Designing a minibinder against Regulator of G protein signaling 13

The target is Regulator of G protein signaling 13, one of a family of proteins that help switch off G protein signals. The site is mostly helical, with nonpolar side chains bordered by charged residues and loops.

Target sequence: MSRQNCWICKMCRDEPKRLPSNLTLEEVLKWAQSFDNLMATKYGPVVYAAYLKLEHSDENIKFWMACETYKKTASRWNRISKAKKIYKVYIQPQSPREINIDSSTRETILRNIQEPTQTCFEEAQKIVYMHMERDSYPRFLKSEMYQKLLKMIQSNNN

The starting binder, 91 residues long: SSEEFIDAVVDDYIKLYRKGYKKDAERLLRIIAKLAAGSLDEEEAFYEFMEEWMEGEEPSSEAVVLYAAIMSMSEEQAKEVLNKVLEKLKQ

Co-folded model of the target and the binder:
């Protein structure tokens, strides 16, 4: 009965070797299906931001990412601190990374900055999301950056 | 193939190192080493890597792409990449 009693041999032979939550070929292919898919994955926004850095136009993605982190902040006092930092960097006129939003949206954020809700930046976040989807996302899919990463991950799956 | 992928990762790492992106290379090597040892906290590594974009010494775009490729590796692949990188750095 030696075959059935060798549990170590079975564990070593049958156990798959992979890392949970790793970047997969499925995820990289999903990025090309839609902008929603790109932005909904763990690594999509990161790689996309690296592309936008090459275009010198990464203020929208950085603002979007900061808003995602802001929404996950449970502490009310930490939210106030983070909201003021986001305002100072991205919203305030002539700020270092000012995003392109209308004055009404900007004024609403300013009015609420002393007691910001978790949805404080939601309208501005939608505006920059739309700009990214219609402008730079198609170029990203054609970029050497995306194509190189896809080829590398595909080679690992052959 | 796994060999083609490993060689591409190693080549890209060495190019990054030789170009003088030492902070990027050191951070990536630490991530590779933790992956090879089975001790990487992927969520912590992700947030740590993202914080570099907030500090003004942002990683190069090449380093970000390499980071993404590294995060697709198995532990065995990470061990092989680590060994090959260290061997090439002696040359």
């Amino acid at each position: 009965m030696s075959r059935q009693n060798c549990w170590i041999c079975k564990m070593c032979r049958d156990e798959p070797k992979r890392l949970p939550s790793n970047l997969t070929l499925e995820e990289v292919l999903k990025w090309a299906q839609s902008f929603d898919n790109l932005m909904a994955t763990k690594y999509g926004p990161v790689v996309y931001a690296a592309y936008l850095k090459l275009e010198h136009s990464d203020e929208n993605i950085k603002f979007w990412m900061a808003c995602e982190t802001y929404k996950k902040t449970a502490s009310r006092w930490n939210r106030i601190s983070k909201a003021k930092k986001i305002y100072k960097v991205y919203i305030q006129p002539q700020s270092p990374r000012e995003i392109n939003i209308d004055s009404s949206t900007r004024e609403t954020i300013l009015r609420n900055i002393q007691e910001p809700t978790q949805t404080c930046f939601e309208e501005a976040q939608k505006i920059v999301y739309m700009h990214m989807e219609r402008d730079s996302y198609p170029r990203f899919l054609k970029s050497e950056m995306y194509q190189k990463l896809l080829k590398m991950i595909q080679s690992n799956n052959n | 193939s796994s060999e083609e992928f490993i060689d591409a990762v190693v080549d890209d790492y060495i190019k990054l190192y030789r170009k003088g992106y030492k902070k990027d290379a050191e951070r990536l090597l630490r991530i590779i080493a933790k992956l090879a040892a089975g001790s990487l906290d992927e969520e912590e590594a992700f947030y740590e890597f993202m914080e570099e974009w907030m500090e003004g010494e942002e990683p190069s775009s090449e380093a970000v792409v390499l980071y993404a490729a590294i995060m697709s590796m198995s532990e065995e692949q990470a061990k092989e990449v680590l060994n090959k990188v260290l061997e090439k750095l002696k040359q």

All structures and binding changes described here are computed, and none has been checked by measurement. Each variant makes replacements in the baseline, meaning the best binder so far.

The first variant changes Ser60 to Glu, in a loop grazing target Lys53, and Ala68 to Ile, on helix 4 against target Leu149. The predicted effect on binding is essentially nothing, and neither is kept. Ile68 also reaches target Leu23, Tyr43 and Val47, but binder Tyr67 leaves Tyr43 and binder Met71 loses its backbone hydrogen bond to Leu23. Gains and losses may cancel.

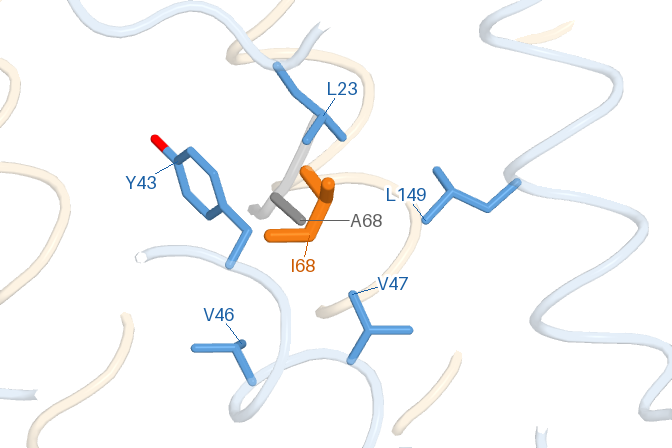
Ala68 to Ile, with the old side chain gray, the new one orange, and target residues including Tyr43 and Leu149 blue. These views use one predicted model apiece and draw its polar contacts as dashes; the discussion ignores those that don't recur across predictions.

Next comes Ser72 to Leu, where helix 4 rests on target Leu23. Computed against the baseline, the outcome is strongly negative. Leucine adds contact with target Ile153, while binder Val65 leaves target Leu149 and the binder's Met71 backbone bond disappears. The larger side chain may disturb how the helix sits.

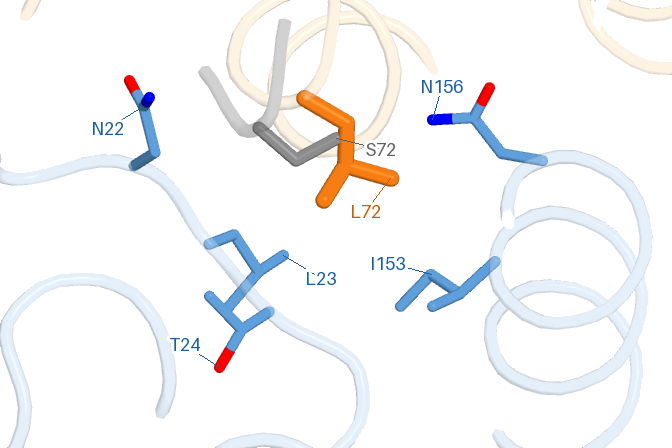
Ser72 to Leu near target Leu23 and Ile153.

Met71 to Phe is paired with Met73 to Leu. Met71 lies against target Tyr43 and bonds to Leu23, while loop residue Met73 brushes target Asn22. With these adopted, the binder is predicted to bind far more loosely. No reliable bound arrangement emerges, so contacts cannot assign the blame.

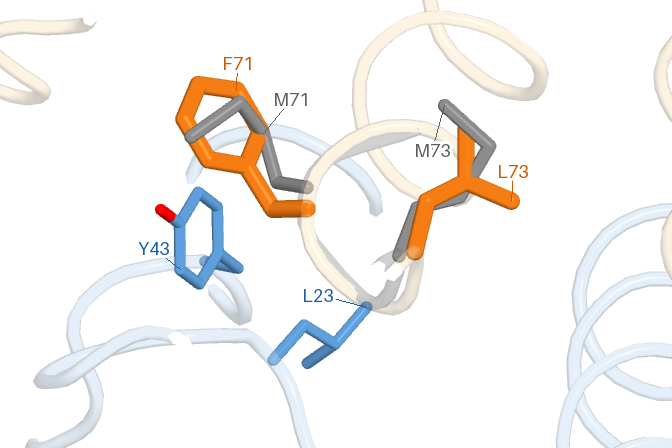
Met71 to Phe and Met73 to Leu, laid onto the baseline pose near target Leu23 and Tyr43.

Val65 to Ile enlarges a helix 4 residue touching target Met145 and Leu149. It leaves the modelled hold as it was, and valine stays. Isoleucine meets the same partners, so its extra carbon apparently adds little.

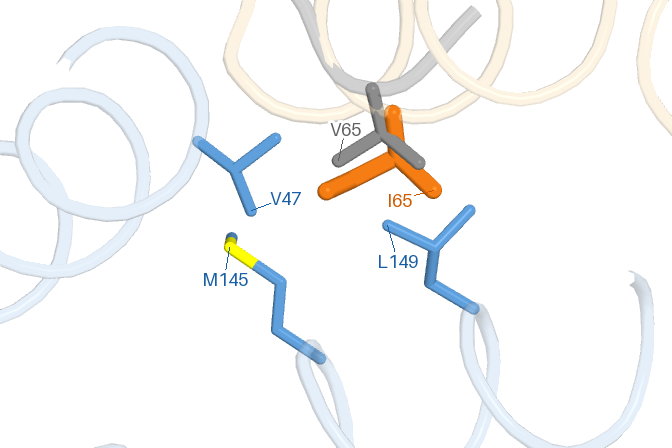
Val65 to Ile beside target Val47, Met145 and Leu149.

Met71 to Leu revisits the contact with target Leu23 and Tyr43, alongside Glu76 to Trp, a helix 5 position with no steady partner. With both in place, predicted binding falls sharply. Leu71 keeps Tyr43 but loses the backbone bond, and Trp76 finds no partner. The first variant lost that bond harmlessly, so methionine's flexible shape or the change at 76 may matter more.

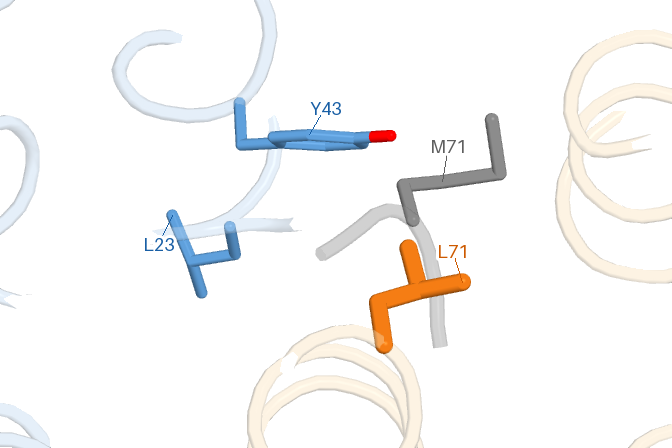
Met71 to Leu beside target Leu23 and Tyr43.

Tyr47 to Glu alters a helix 3 residue that makes no lasting target contact. Its predicted effect is to improve binding, and it joins the baseline. Glu47 has no steady partner either, but binder Met54 now rests against target Lys62. The benefit is probably indirect, perhaps from added negative charge near a lysine-rich site.

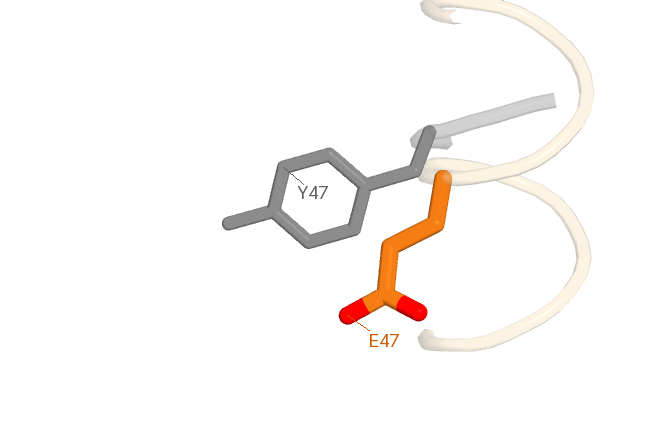
Tyr47 to Glu, with no target residue close enough to draw.

Ala69 to Leu comes with Met73 to Leu. Ala69, on helix 4, only skims target Leu149, Met152 and Ile153, and Met73 grazes target Asn22. The computed outcome is positive, and both are carried forward. Leu69 settles against Met152 and Ile153, and binder Phe5 also reaches Ile153, while Leu73 has no steady contact. Filling this nonpolar patch is the likely benefit, though neither replacement is tested alone.

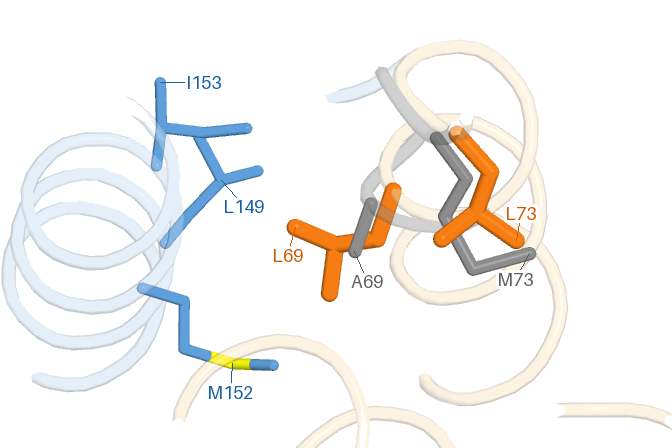
Ala69 to Leu and Met73 to Leu, with target Leu149, Met152 and Ile153.

The next variant makes Phe5 to Trp and Pro59 to Phe. Phe5, on helix 1, covers target Met152, Ile153 and Asn156, and the loop backbone at Pro59 hydrogen-bonds to target Lys53. So changed, the binder is expected to bind more loosely. Trp5 keeps the same partners, but the Lys53 bond goes and binder Leu69 loses Ile153. Crowding by tryptophan or loss of proline's rigidity could be responsible.

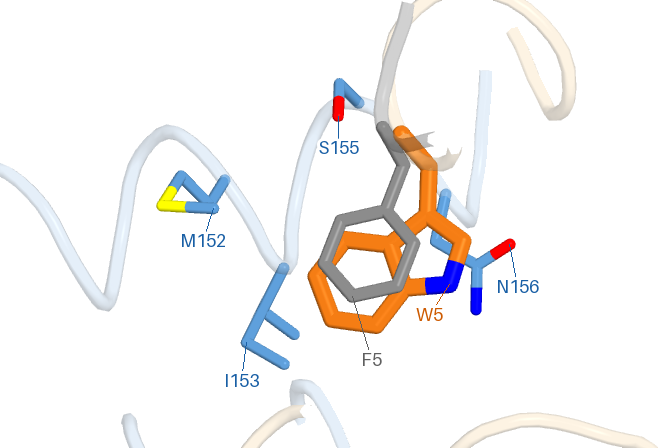
Phe5 to Trp against target Met152, Ile153 and Asn156.

Trp53 to Leu, on helix 3, accompanies Val64 to Ile, on helix 4. Trp53 touches target Val46, Ala49 and Met65, and Val64 touches target Val46 and Ala50. The pair leaves the predicted hold tighter and enters the baseline. Leu53 gives up the ring's packing while its backbone bonds to target Lys62, and Ile64 keeps valine's partners. Shrinking one residue while enlarging the other may improve the fit, but their contributions cannot be separated.

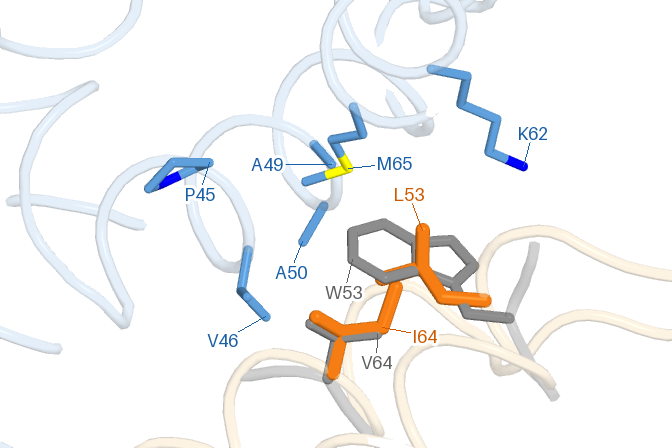
Trp53 to Leu and Val64 to Ile around target Val46, Ala50, Lys62 and Met65.

Glu42 to Asp shortens a helix 3 side chain that brushes target Ser21 and Asn22. Predicted binding stays level, so glutamate remains. Asp42 gains a hydrogen bond to Ser21, but at the interface edge this may merely replace a bond to water.

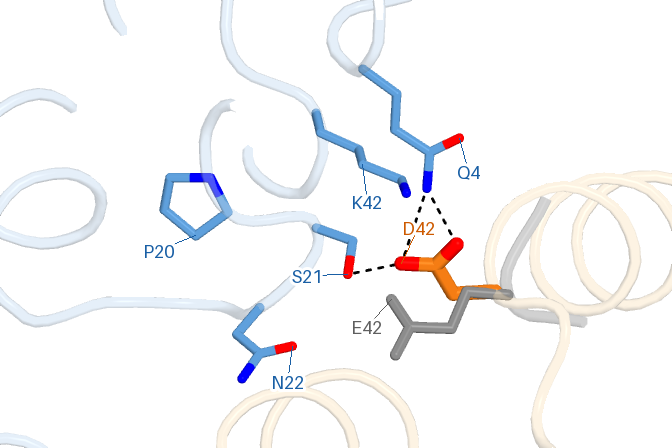
Glu42 to Asp near target Ser21 and Asn22.

Ala68 to Asn changes a residue now lightly touching target Leu23, Tyr43 and Val47. Its computed effect is to reduce binding greatly, and the model cannot place the binder with confidence. An amide needs hydrogen-bond partners, which this largely nonpolar pocket probably fails to supply.

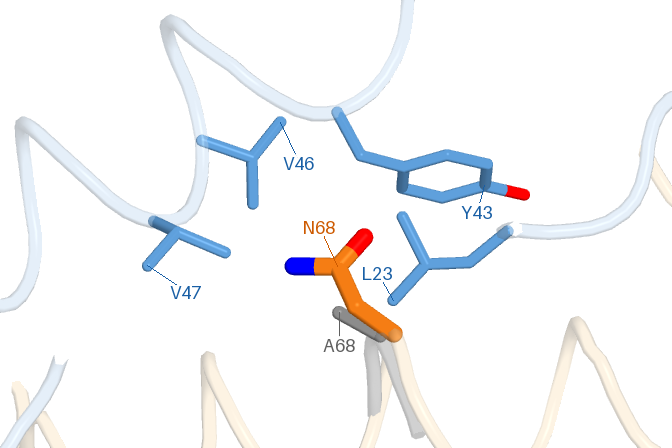
Ala68 to Asn, laid onto the baseline pose among target Leu23, Tyr43, Val46 and Val47.

Glu42 to Ser is combined with Leu53 to Ala. Glu42 skims target Ser21 and Asn22, and the Leu53 backbone bonds to target Lys62. Computed against the baseline, the outcome is negative. Ser42 touches target Pro20, Ala53 loses steady contact, and the binder shifts, pulling its Phe46 off target Lys42, Tyr43 and Val46. Either smaller residue might leave helix 3 less well supported.

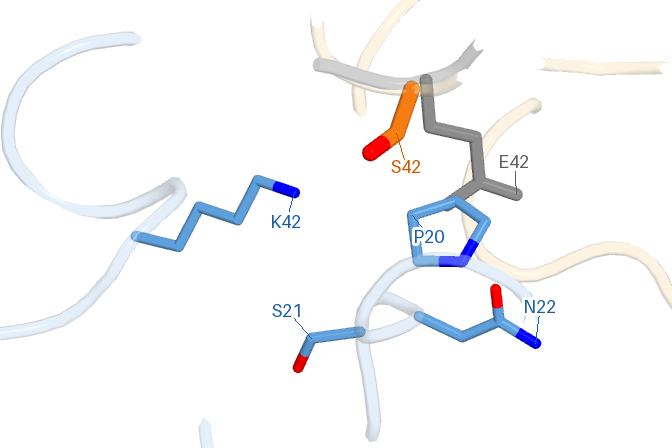
Glu42 to Ser near target Pro20, Ser21 and Asn22.

Met54 to Val and Glu58 to Asp follow. Met54, on helix 3, meets target Lys62, Met65 and Ala66, while loop residue Glu58 forms salt bridges with target Lys53, Lys62 and Arg97. The binder is predicted to bind as before, and neither is kept. Asp58 loses the Arg97 bridge and Val54 loses Lys62, but a new bond from the Val54 backbone to Arg97 may compensate.

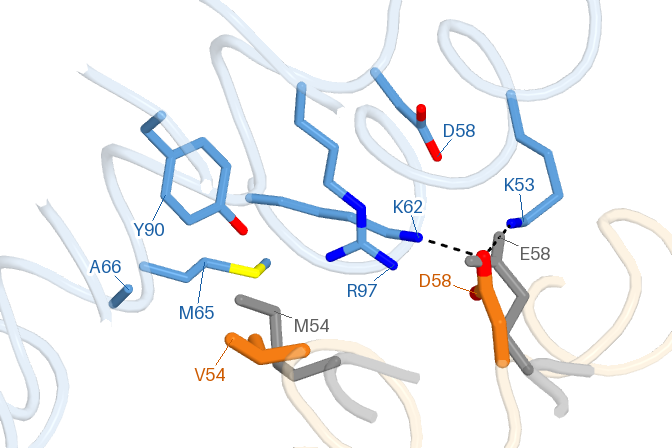
Met54 to Val and Glu58 to Asp among target Lys53, Lys62, Met65 and Arg97.

Ala68 to Phe returns to the light contact with target Leu23, Tyr43 and Val47. It leaves the modelled hold looser. The ring reaches target Tyr43, Val46, Val47 and Leu149, but the binder shifts, and its Phe5 and Phe46 lose some packing. Since isoleucine was tolerated on an earlier baseline, the pocket seems to have spare room, though too little for a ring.

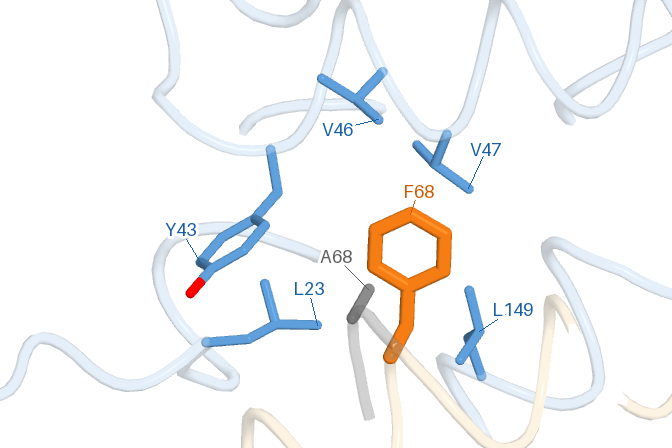
Ala68 to Phe among target Tyr43, Val46, Val47 and Leu149.

Ser60 to Trp, grazing target Lys53, is paired with Ile64 to Asn, against target Val46 and Ala50. With both in place, predicted binding falls steeply. Trp60 still scarcely meets Lys53. Asn64 bonds to the backbone of target Val46, but binder Ser61 loses its bond to Ala50 and binder Glu58 its bridge to target Arg97. Burying a polar amide is a plausible cause, although tryptophan may contribute.

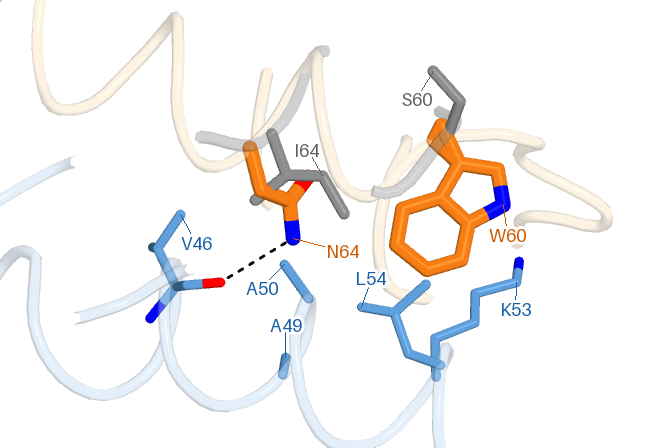
Ile64 to Asn and Ser60 to Trp near target Val46, Ala50 and Lys53.

Glu4 to Arg reverses a charge on helix 1, where it just reaches target Ser155. This does essentially nothing to predicted binding and is not kept. Arg4 is equally peripheral, which probably explains the indifference.

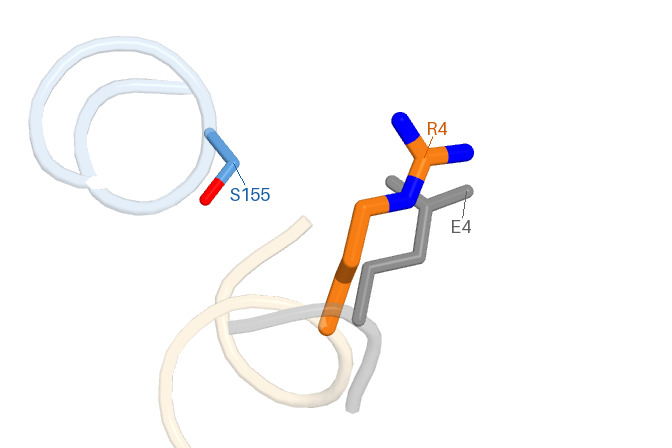
Glu4 to Arg beside target Ser155.

The best design carries Tyr47 to Glu, Trp53 to Leu, Val64 to Ile, Ala69 to Leu and Met73 to Leu. It is predicted to bind far better than the start, with a confidently modelled interface.

Final sequence: SSEEFIDAVVDDYIKLYRKGYKKDAERLLRIIAKLAAGSLDEEEAFEEFMEELMEGEEPSSEAIVLYALIMSLSEEQAKEVLNKVLEKLKQ

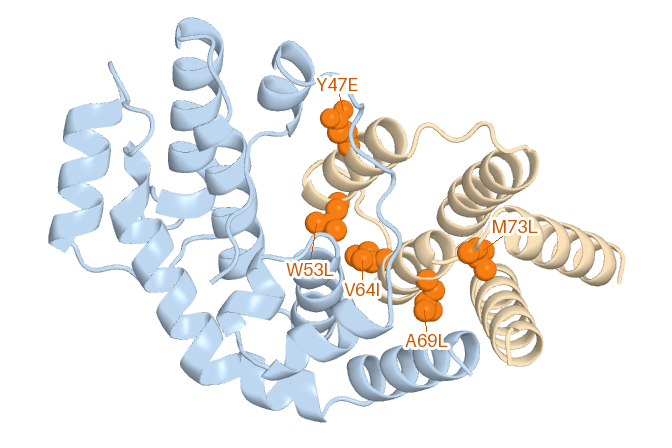
The final complex, with the target pale blue, the binder pale orange and the replaced side chains as orange spheres.

The predictions favor a closely fitted nonpolar face. Binder Phe5 and Leu69 cover target Met152 and Ile153, binder Ile64 meets target Val46 and Ala50, and binder Phe46, Tyr67 and Met71 gather around target Tyr43. Binder Met50 and Met54 cover target Met65. Around this face, acidic binder residues meet basic target ones: Asp12 with Lys148, Glu55 with Lys85, and Glu58 with Lys53, Lys62 and Arg97.

In the binder, the predictions also favor glutamate at 47, leucine at 53 together with isoleucine at 64, and a modest nonpolar residue at 68. They disfavor asparagine or phenylalanine at 68 and leucine in place of the small Ser72. Paired replacements suggest, less certainly, keeping Met71 and avoiding a polar residue at 64. Extra contacts alone do not ensure better predicted binding, especially when they displace the packing already there.